Client: The target is a DUF4276 family protein from Streptacidiphilus albus.

Target sequence: MARPVIAAIVEGQGEQLAKHSTLERAVQQQGIRMRGASAGGVLVLLDADDDCPAELGPKLLAWAVAARSDTPVRVVVASREYESWFLAGAASLAGRFGFSEGLEPPKDPDHLPRNAKKWLEEQRDWRPYKETADQLTFSSALDVGLTRSLSDSFDKLCRDVAWLLGSSPRC

Starting minibinder: QTIRAVLLARRKDDGTATLQVYDSDGKFAAAFDSDGKVVDENKDSDVDVEDIEVYVLVVNKND

Co-folded model of the target and the binder:
């Protein structure tokens, strides 16, 4: 009996997944989870911060594939930071969680000159953003269709997840 | 119903993470912690959380 398996790799405190040995080790470790899976693979998710996502993603993907060639793997890079996806989906948060009913996404959410977390705080009368509570809360209300229409990186996340779920690991 | 997983797995403040799954309509279905346990579930979703295995590895700054 086998179920689809998604083995995700994410950055924690002070993290640097954009380092070859670190990514290699993480992919090798998560690839073990794919043994016996009927479908799925490894999903690497990280912030671009100051890097160019179009350069960072393919580089990390090449490293991940070389680390474990028998396992489907995809790398998704959030533009600047993960919270930019909440900016793209902001209309689905309107009138909720302390946001105004008229809340709209900023122009070009993936390329804001300012920190996405600060944008969210500003829209809630500078109420502090608390990752441990707000990430789950905002995620639970996020409209996926809207968000992928306004963020290429979120659209890629959706496409990569669908691809992984349709993939058959060979390990 | 086919699972459509859109995975948003972040919680940096305490070094843990969650991974969120969305159903085929793009609606939130469930969130899994780094141990693969369900920590939030939309019971109105047609996604059965037992039909997928989720593992999350959080990579912190190494020493």
């Amino acid at each position: 009996m086998a179920r689809p398996v998604i083995a995700a790799i994410v950055e924690g405190q002070g993290e640097q997944l954009a380092k070859h040995s670190t990514l290699e080790r993480a992919v090798q470790q998560q690839g073990i989870r794919m043994r016996g899976a009927s479908a799925g693979g490894v999903l690497v998710l990280l912030d671009a911060d100051d890097d160019c996502p179009a350069e960072l993603g393919p580089k990390l993907l090449a490293w991940a594939v070389a680390a474990r060639s028998d396992t489907p793997v995809r790398v998704v890079v959030a533009s600047r930071e993960y919270e930019s996806w909440f900016l793209a989906g902001a209309a689905s948060l309107a009138g909720r969680f302390g946001f105004s009913e008229g809340l709209e996404p900023p122009k070009d959410p993936d390329h804001l000159p300012r920190n996405a977390k600060k944008w969210l705080e500003e829209q809630r009368d500078w109420r502090p953003y608390k990752e441990t509570a707000d990430q789950l809360t905002f995620s639970s209300a996020l409209d996926v269709g809207l968000t992928r229409s306004l963020s290429d990186s979120f659209d890629k996340l959706c496409r990569d997840v669908a691809w992984l779920l349709g993939s058959s690991p060979r390990c | 119903q086919t699972i459509r997983a859109v995975l948003l797995a972040r919680r940096k403040d305490d070094g843990t993470a969650t991974l969120q799954v969305y159903d085929s309509d793009g609606k939130f279905a469930a969130a899994f912690d780094s141990d693969g346990k369900v920590v939030d579930e939309n019971k109105d979703s047609d996604v059965d959380v037992e039909d997928i295995e989720v593992y999350v590895l959080v990579v912190n700054k190494n020493d």

Consultant: Every structure and outcome here comes from computational prediction, with no binding measured.

Client: What happens on changing the binder's valine 56 to aspartate?

Consultant: Val56 lightly brushes the target's Ala8, Val10 and Gln30. Predicted affinity falls sharply, and the variant cannot be placed reliably. A charge probably suits this largely nonpolar spot poorly. The starting design remains the incumbent, the best so far.

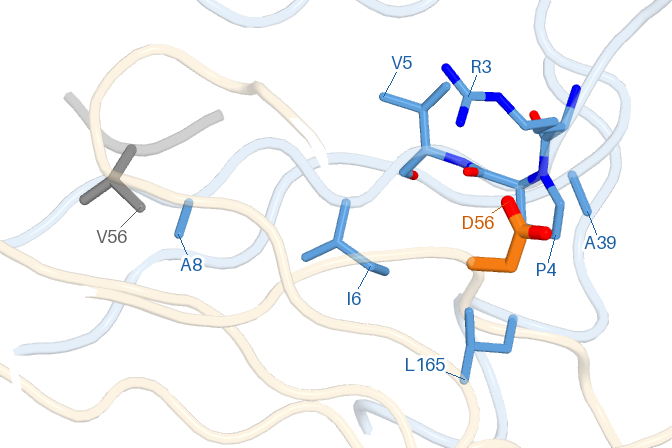
Valine 56 to aspartate, overlaid on the incumbent's pose, with the old side chain gray, the new one orange and target residues, including Ile6 and Ala8, blue. Dashes in these pictures mark polar contacts in a single prediction; only those that persist from model to model count as bonds in the text.

Client: And threonine 18 to isoleucine with tyrosine 55 to phenylalanine?

Consultant: Thr18 grazes target Leu136, while Tyr55 rests against target Val5 and Arg33. This variant ranks lower and is dropped. Those contacts persist, and Phe55 adds a backbone hydrogen bond to target Gln30, so the contacts leave the decline unexplained.

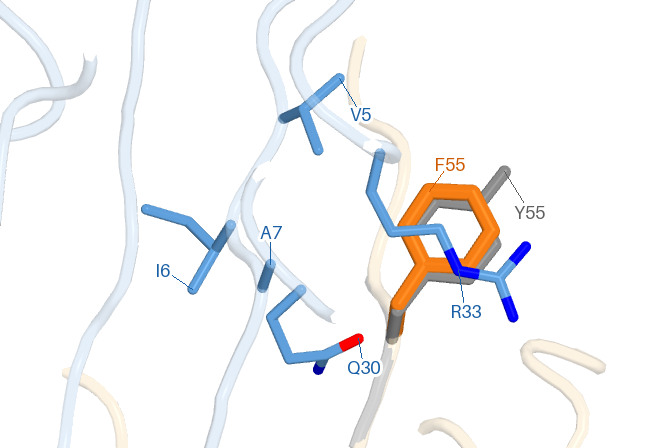
Tyrosine 55 to phenylalanine, beside target Val5, Gln30 and Arg33.

Client: What about aspartate 51 to glutamate and leucine 57 to lysine?

Consultant: Asp51 skims target Arg3 and Pro4; Leu57 lies against the target's helical Ala26, Gln29 and Gln30. Predicted affinity is about unchanged, so the incumbent stays. Lys57 keeps that packing, probably through its carbon chain, and hydrogen-bonds to Gln29. Glu51 remains peripheral.

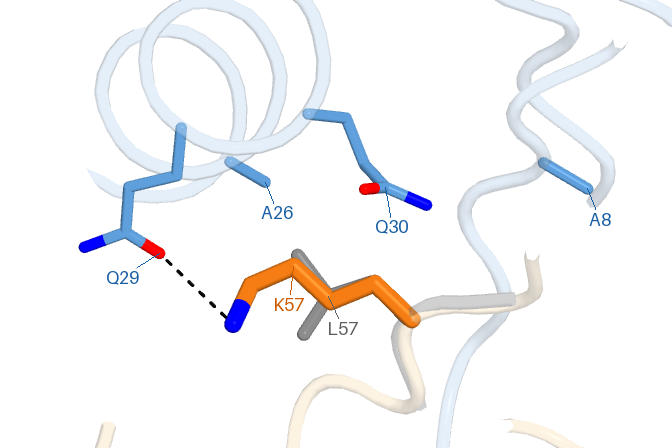
Leucine 57 to lysine, near target Ala26, Gln29 and Gln30.

Client: How about isoleucine 52 to valine with leucine 57 to phenylalanine?

Consultant: Ile52 touches target Pro4, and Leu57 meets that same helix. The variant is predicted to bind worse and is set aside. Val52 still reaches Pro4, but Phe57 loses target Gln29. The ring may fit less well, though either replacement could be responsible.

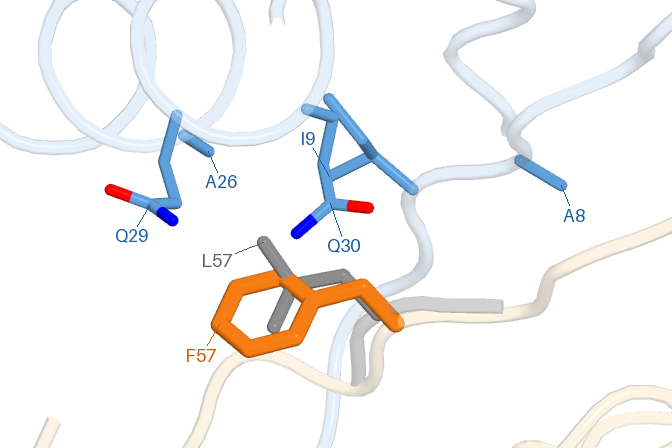
Leucine 57 to phenylalanine, with target Ala26, Gln29 and Gln30.

Client: Leucine 19 to glutamate, plus glutamine 20 to tyrosine?

Consultant: In the binder's second strand, Leu19 just reaches target Ile6 and Ala8, and Gln20 leans on target Leu136. The pair ranks far lower, with no dependable pose, and is discarded. Burying glutamate may be costly, but the tyrosine's effect cannot be separated.

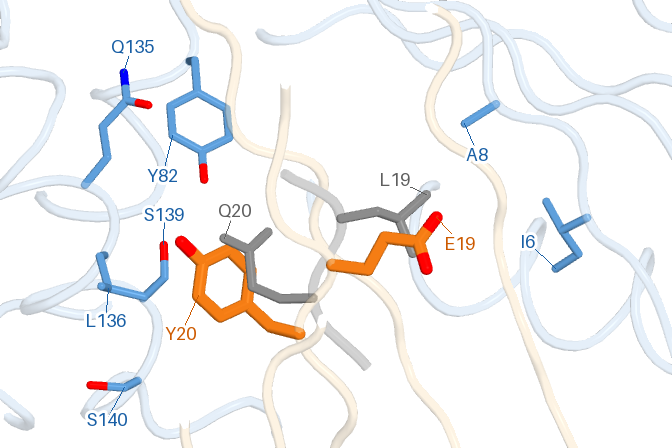
Leucine 19 to glutamate and glutamine 20 to tyrosine, with target Ile6, Ala8 and Leu136.

Client: What of leucine 8 to aspartate and isoleucine 52 to arginine?

Consultant: Leu8, in the first strand, sits against target Tyr82 and Trp85, and Ile52 against target Pro4. Predicted affinity decreases greatly, leaving the incumbent in place. No trustworthy arrangement emerges, plausibly because both replacements put charges at hydrophobic contacts.

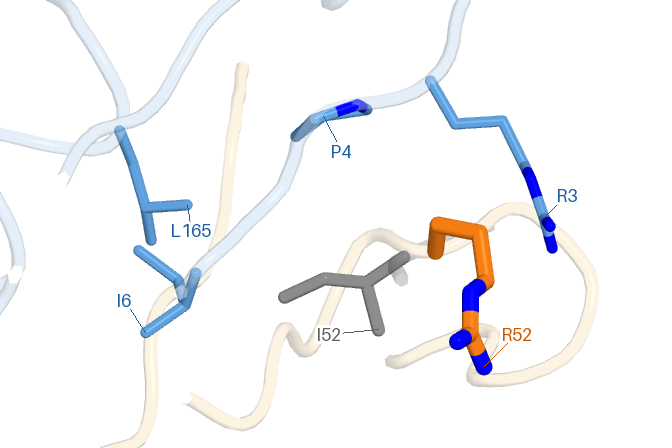
Isoleucine 52 to arginine, overlaid on the incumbent's pose near target Arg3, Pro4 and Ile6.

Client: And alanine 31 to arginine?

Consultant: Ala31, in the third strand, hardly reaches target Leu136. Predicted affinity rises, making this the new incumbent. Arg31 packs against Leu136 and hydrogen-bonds to target Ser140, although binder Gln20 loses its Leu136 contact. A long side chain with a polar tip seems to suit this mixed helical surface.

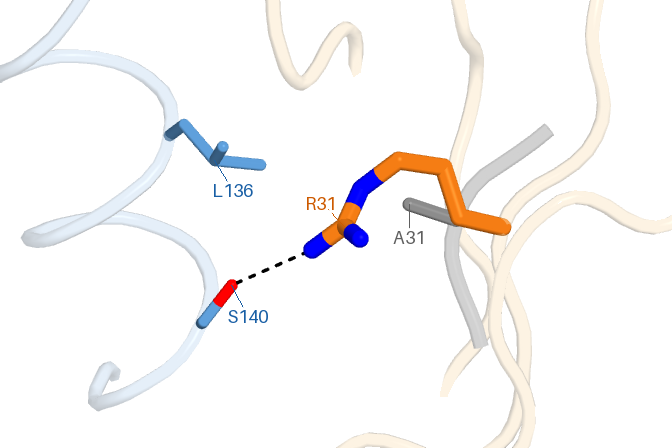
Alanine 31 to arginine, beside target Leu136 and Ser140.

Client: How do glutamate 50 to lysine and glutamate 53 to histidine fare?

Consultant: Both glutamates engage target Arg3, Glu50 through its backbone and Glu53 through a salt bridge. The modelled interaction gets weaker, so neither replacement is kept. The backbone bonds survive, but the bridge disappears. Losing negative charge near Arg3 is a likely cause.

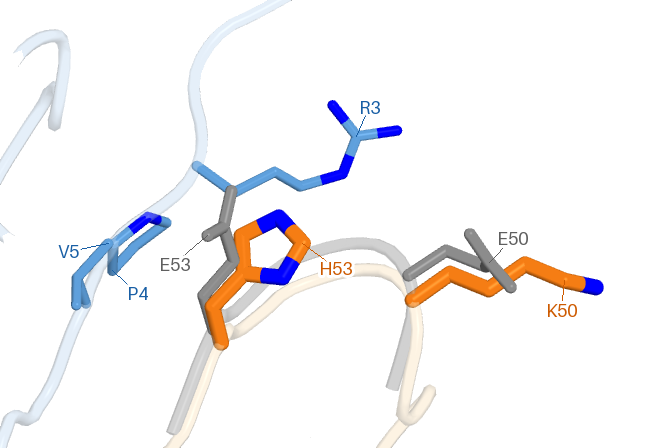
Glutamate 50 to lysine and glutamate 53 to histidine, near target Arg3, Pro4 and Val5.

Client: What about alanine 9 to leucine with arginine 11 to phenylalanine?

Consultant: In the incumbent, Ala9 contacts target Leu136, and Arg11 only grazes target Gln135. This variant is predicted to bind better, and both replacements carry forward. Leu9 touches target Leu136 and Ser139, while Phe11 covers target Thr132, Gln135 and Leu136. Fuller packing along that helix probably helps, though neither replacement can take sole credit.

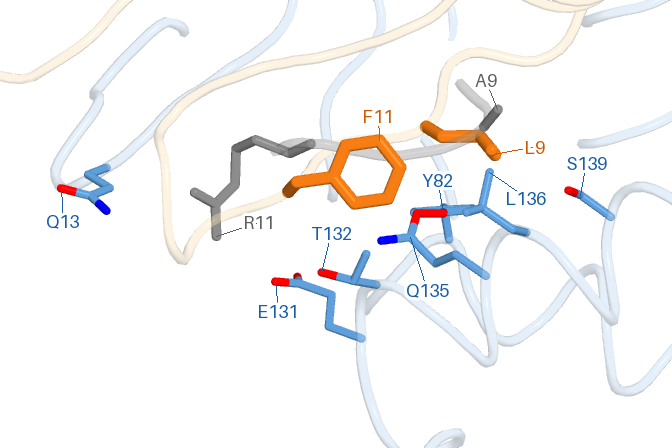
Alanine 9 to leucine and arginine 11 to phenylalanine, with target Thr132, Gln135, Leu136 and Ser139.

Client: Glutamine 1 to methionine, together with glutamate 50 to serine?

Consultant: Gln1 touches target Leu165, and Glu50 now forms a salt bridge with target Arg3. Predicted affinity decreases, and the incumbent stands. Met1 adds contact with target Pro4, but Ser50 loses the bridge, which may outweigh that gain.

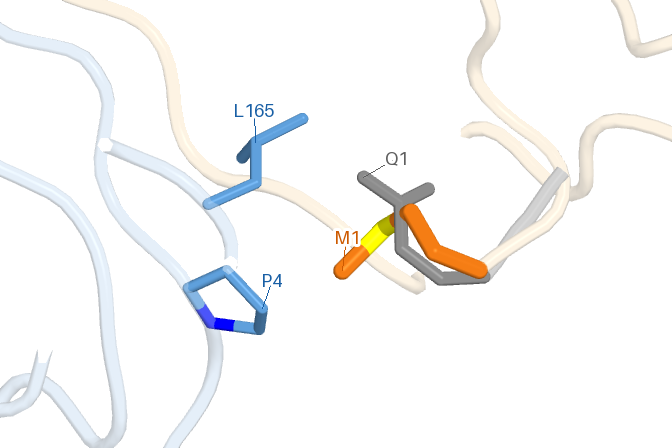
Glutamine 1 to methionine, near target Pro4 and Leu165.

Client: And isoleucine 3 to phenylalanine?

Consultant: Ile3, in the binder's opening loop, nestles against target Leu165. The variant ranks lower, so isoleucine stays. Phe3 makes only glancing contact there, suggesting that the rigid ring fits less snugly.

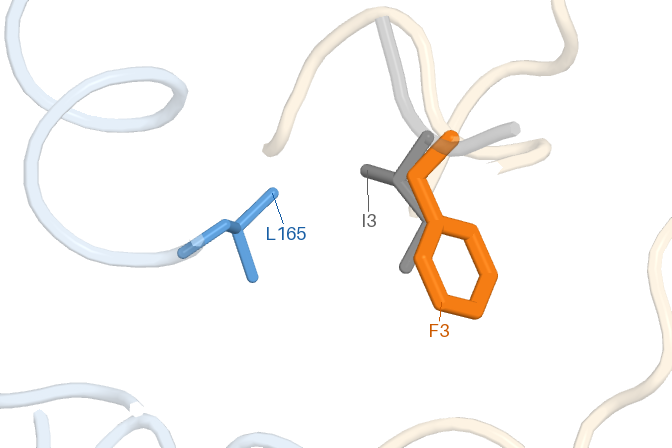
Isoleucine 3 to phenylalanine, beside target Leu165.

Client: What follows from arginine 10 to valine and tyrosine 22 to phenylalanine?

Consultant: Arg10 touches target Val10 and forms a salt bridge with target Asp47. Tyr22 meets target Val144 and hydrogen-bonds to the backbone of target Ser139. Predicted affinity increases, and this becomes the incumbent. Both polar links vanish, but the new valine still touches target Val10, and Phe22 reaches target Leu142 alongside Val144. Better nonpolar packing may compensate, although the two effects are not separated.

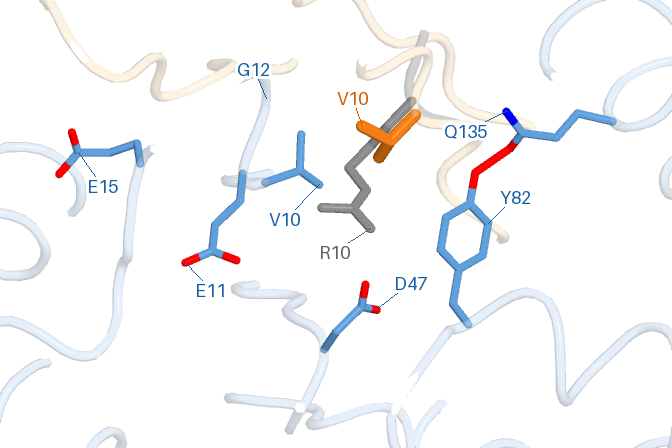
Arginine 10 to valine, with target Val10, Asp47 and Gln135.

Client: How about lysine 12 to glutamine with isoleucine 52 to glutamate?

Consultant: Lys12 pairs its charge with target Asp47; Ile52 now sits loosely by target Arg3, Pro4, Ile6 and Leu165. The modelled interaction gets much weaker, with no credible placement, and the variant is dropped. Removing the salt bridge, adding charge near hydrophobic residues, or both could explain it.

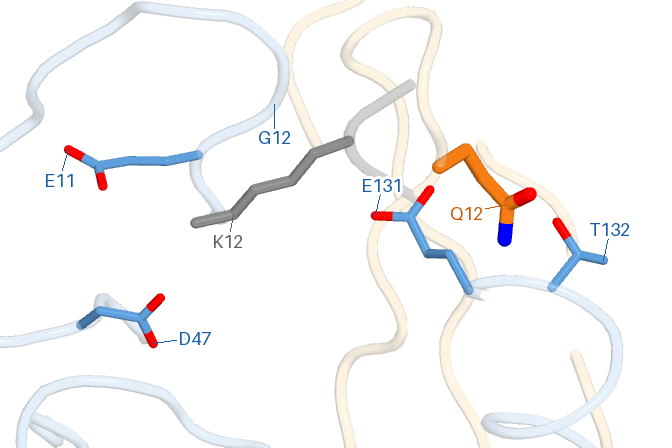
Lysine 12 to glutamine, overlaid on the incumbent's pose near target Glu11, Asp47 and Glu131.

Client: Arginine 31 to methionine and valine 58 to arginine?

Consultant: Arg31 hydrogen-bonds to target Ser139, Ser140 and the backbone of Leu136, while Val58 contacts target Val10. Predicted affinity falls, so the incumbent holds. Met31 touches Leu136 without those bonds, and Arg58 still meets Val10. The lost bonds may matter, but the pose also shifts, blurring the cause.

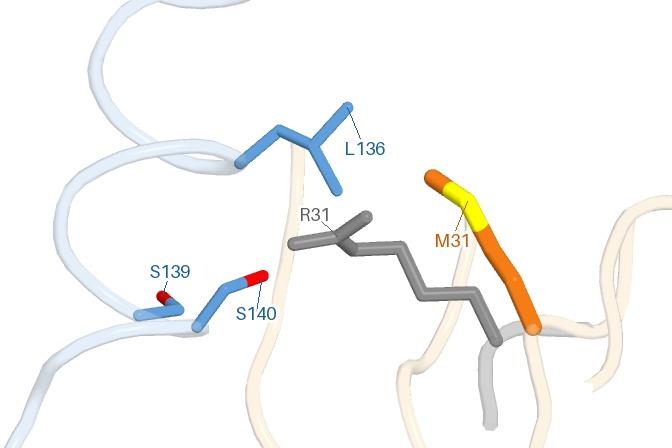
Arginine 31 to methionine, beside target Leu136, Ser139 and Ser140.

Client: What does leucine 57 to arginine do?

Consultant: Leu57 still rests on target Ala26, Gln29 and Gln30. The variant ranks about level, and leucine is retained. Arg57 trades packing against Gln29 for a hydrogen bond and keeps the backbone bonds to target Ala8 and Val10. As with lysine, a flexible chain appears acceptable.

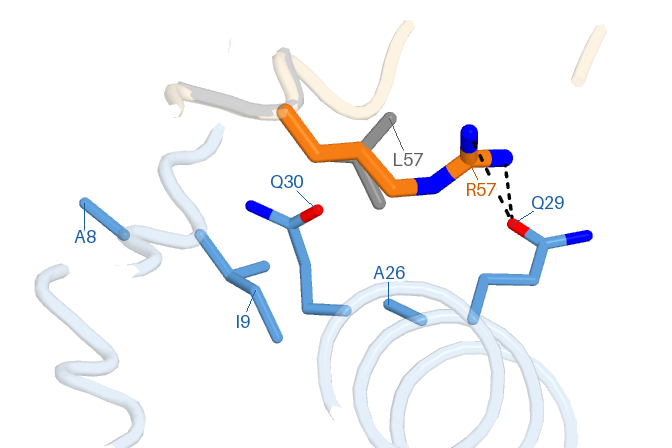
Leucine 57 to arginine, near target Ala26, Gln29 and Gln30.

Client: And phenylalanine 11 to asparagine with isoleucine 52 to tryptophan?

Consultant: Phe11 spans target Glu131, Thr132, Gln135 and Leu136, while Ile52 lightly touches the patch around target Pro4. This variant is predicted to bind far worse and is discarded. Trp52 packs against target Pro4, Ile6 and Leu165, but Asn11 scarcely contacts the helix. Losing the phenyl ring probably hurts, though tryptophan could contribute.

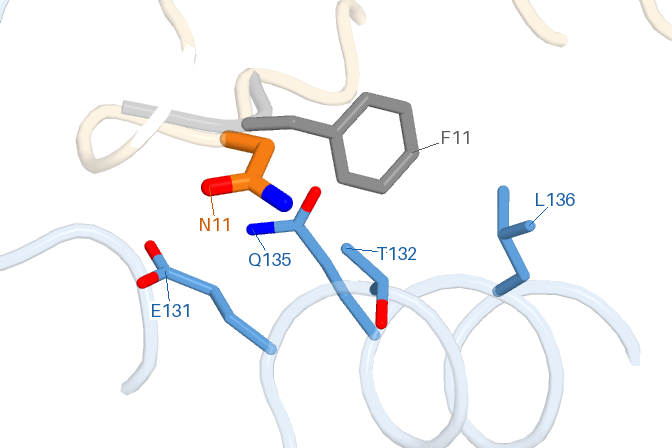
Phenylalanine 11 to asparagine, with target Glu131, Thr132, Gln135 and Leu136.

Client: What about lysine 27 to histidine?

Consultant: Lys27, in a loop, makes a salt bridge with target Asp143. Predicted affinity holds roughly steady, and the incumbent remains. His27 hydrogen-bonds to Asp143 instead, so a polar partner may suffice.

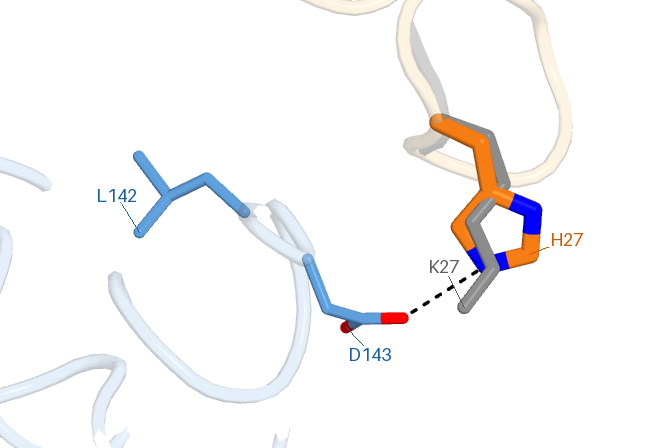
Lysine 27 to histidine, near target Leu142 and Asp143.

Client: Alanine 5 to valine, along with phenylalanine 28 to valine?

Consultant: Ala5 sits against target Val144, and Phe28 against target Ser140. Predicted affinity falls steeply, and neither replacement is adopted. Val5 contacts target Leu157 and Cys158 instead, while Val28 keeps Ser140. The binder's Leu9 and Phe11 lose packing on target Ser139 and Leu136, respectively, suggesting that one or both replacements disturb how the first strand sits.

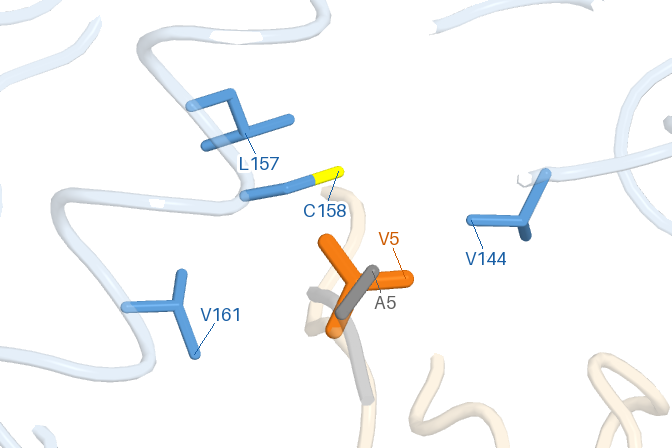
Alanine 5 to valine, with target Val144, Leu157, Cys158 and Val161.

Client: Which design comes out best overall?

Consultant: The one combining alanine 9 to leucine, arginine 10 to valine, arginine 11 to phenylalanine, tyrosine 22 to phenylalanine and alanine 31 to arginine. It ranks far higher than the start, and its interface is predicted with confidence.

Final sequence: QTIRAVLLLVFKDDGTATLQVFDSDGKFAARFDSDGKVVDENKDSDVDVEDIEVYVLVVNKND

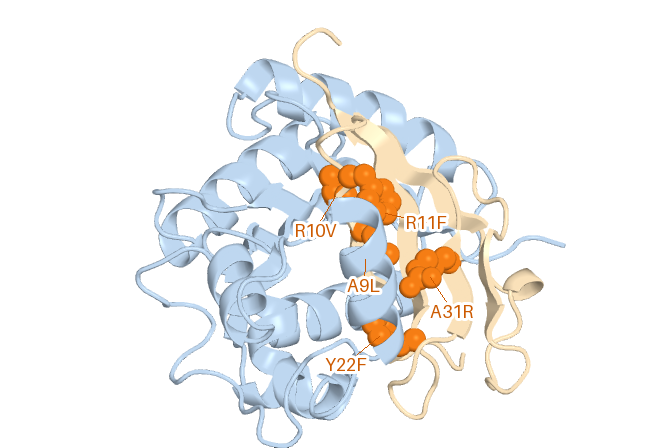
The whole final complex, with the target pale blue, the binder pale orange and side chains differing from the start as orange spheres.

Client: So what does this target want from a binder?

Consultant: The predictions favor a binder strand, residues 53 to 59, whose backbone pairs with the target from Pro4 to Gly12, and a largely hydrophobic first strand. Along the target helix spanning Glu131 to Ser140, they favor bulky nonpolar side chains at binder positions 9 and 11, judged together, and a long hydrogen-bond donor at 31. Binder Val10 and Phe22 are likewise favored as a pair, and isoleucine is preferred to phenylalanine at 3.

Combined replacements suggest keeping acids at binder positions 50 and 53 near target Arg3, and lysine at 12 near target Asp47. Binder position 57 tolerates lysine or arginine, and 27 tolerates histidine, without predicted gain.

The clearest thing to avoid is aspartate at binder position 56. Charges at 8, 19 and 52 also look risky, as does enlarging 5 while shrinking 28, though those warnings rest on paired replacements.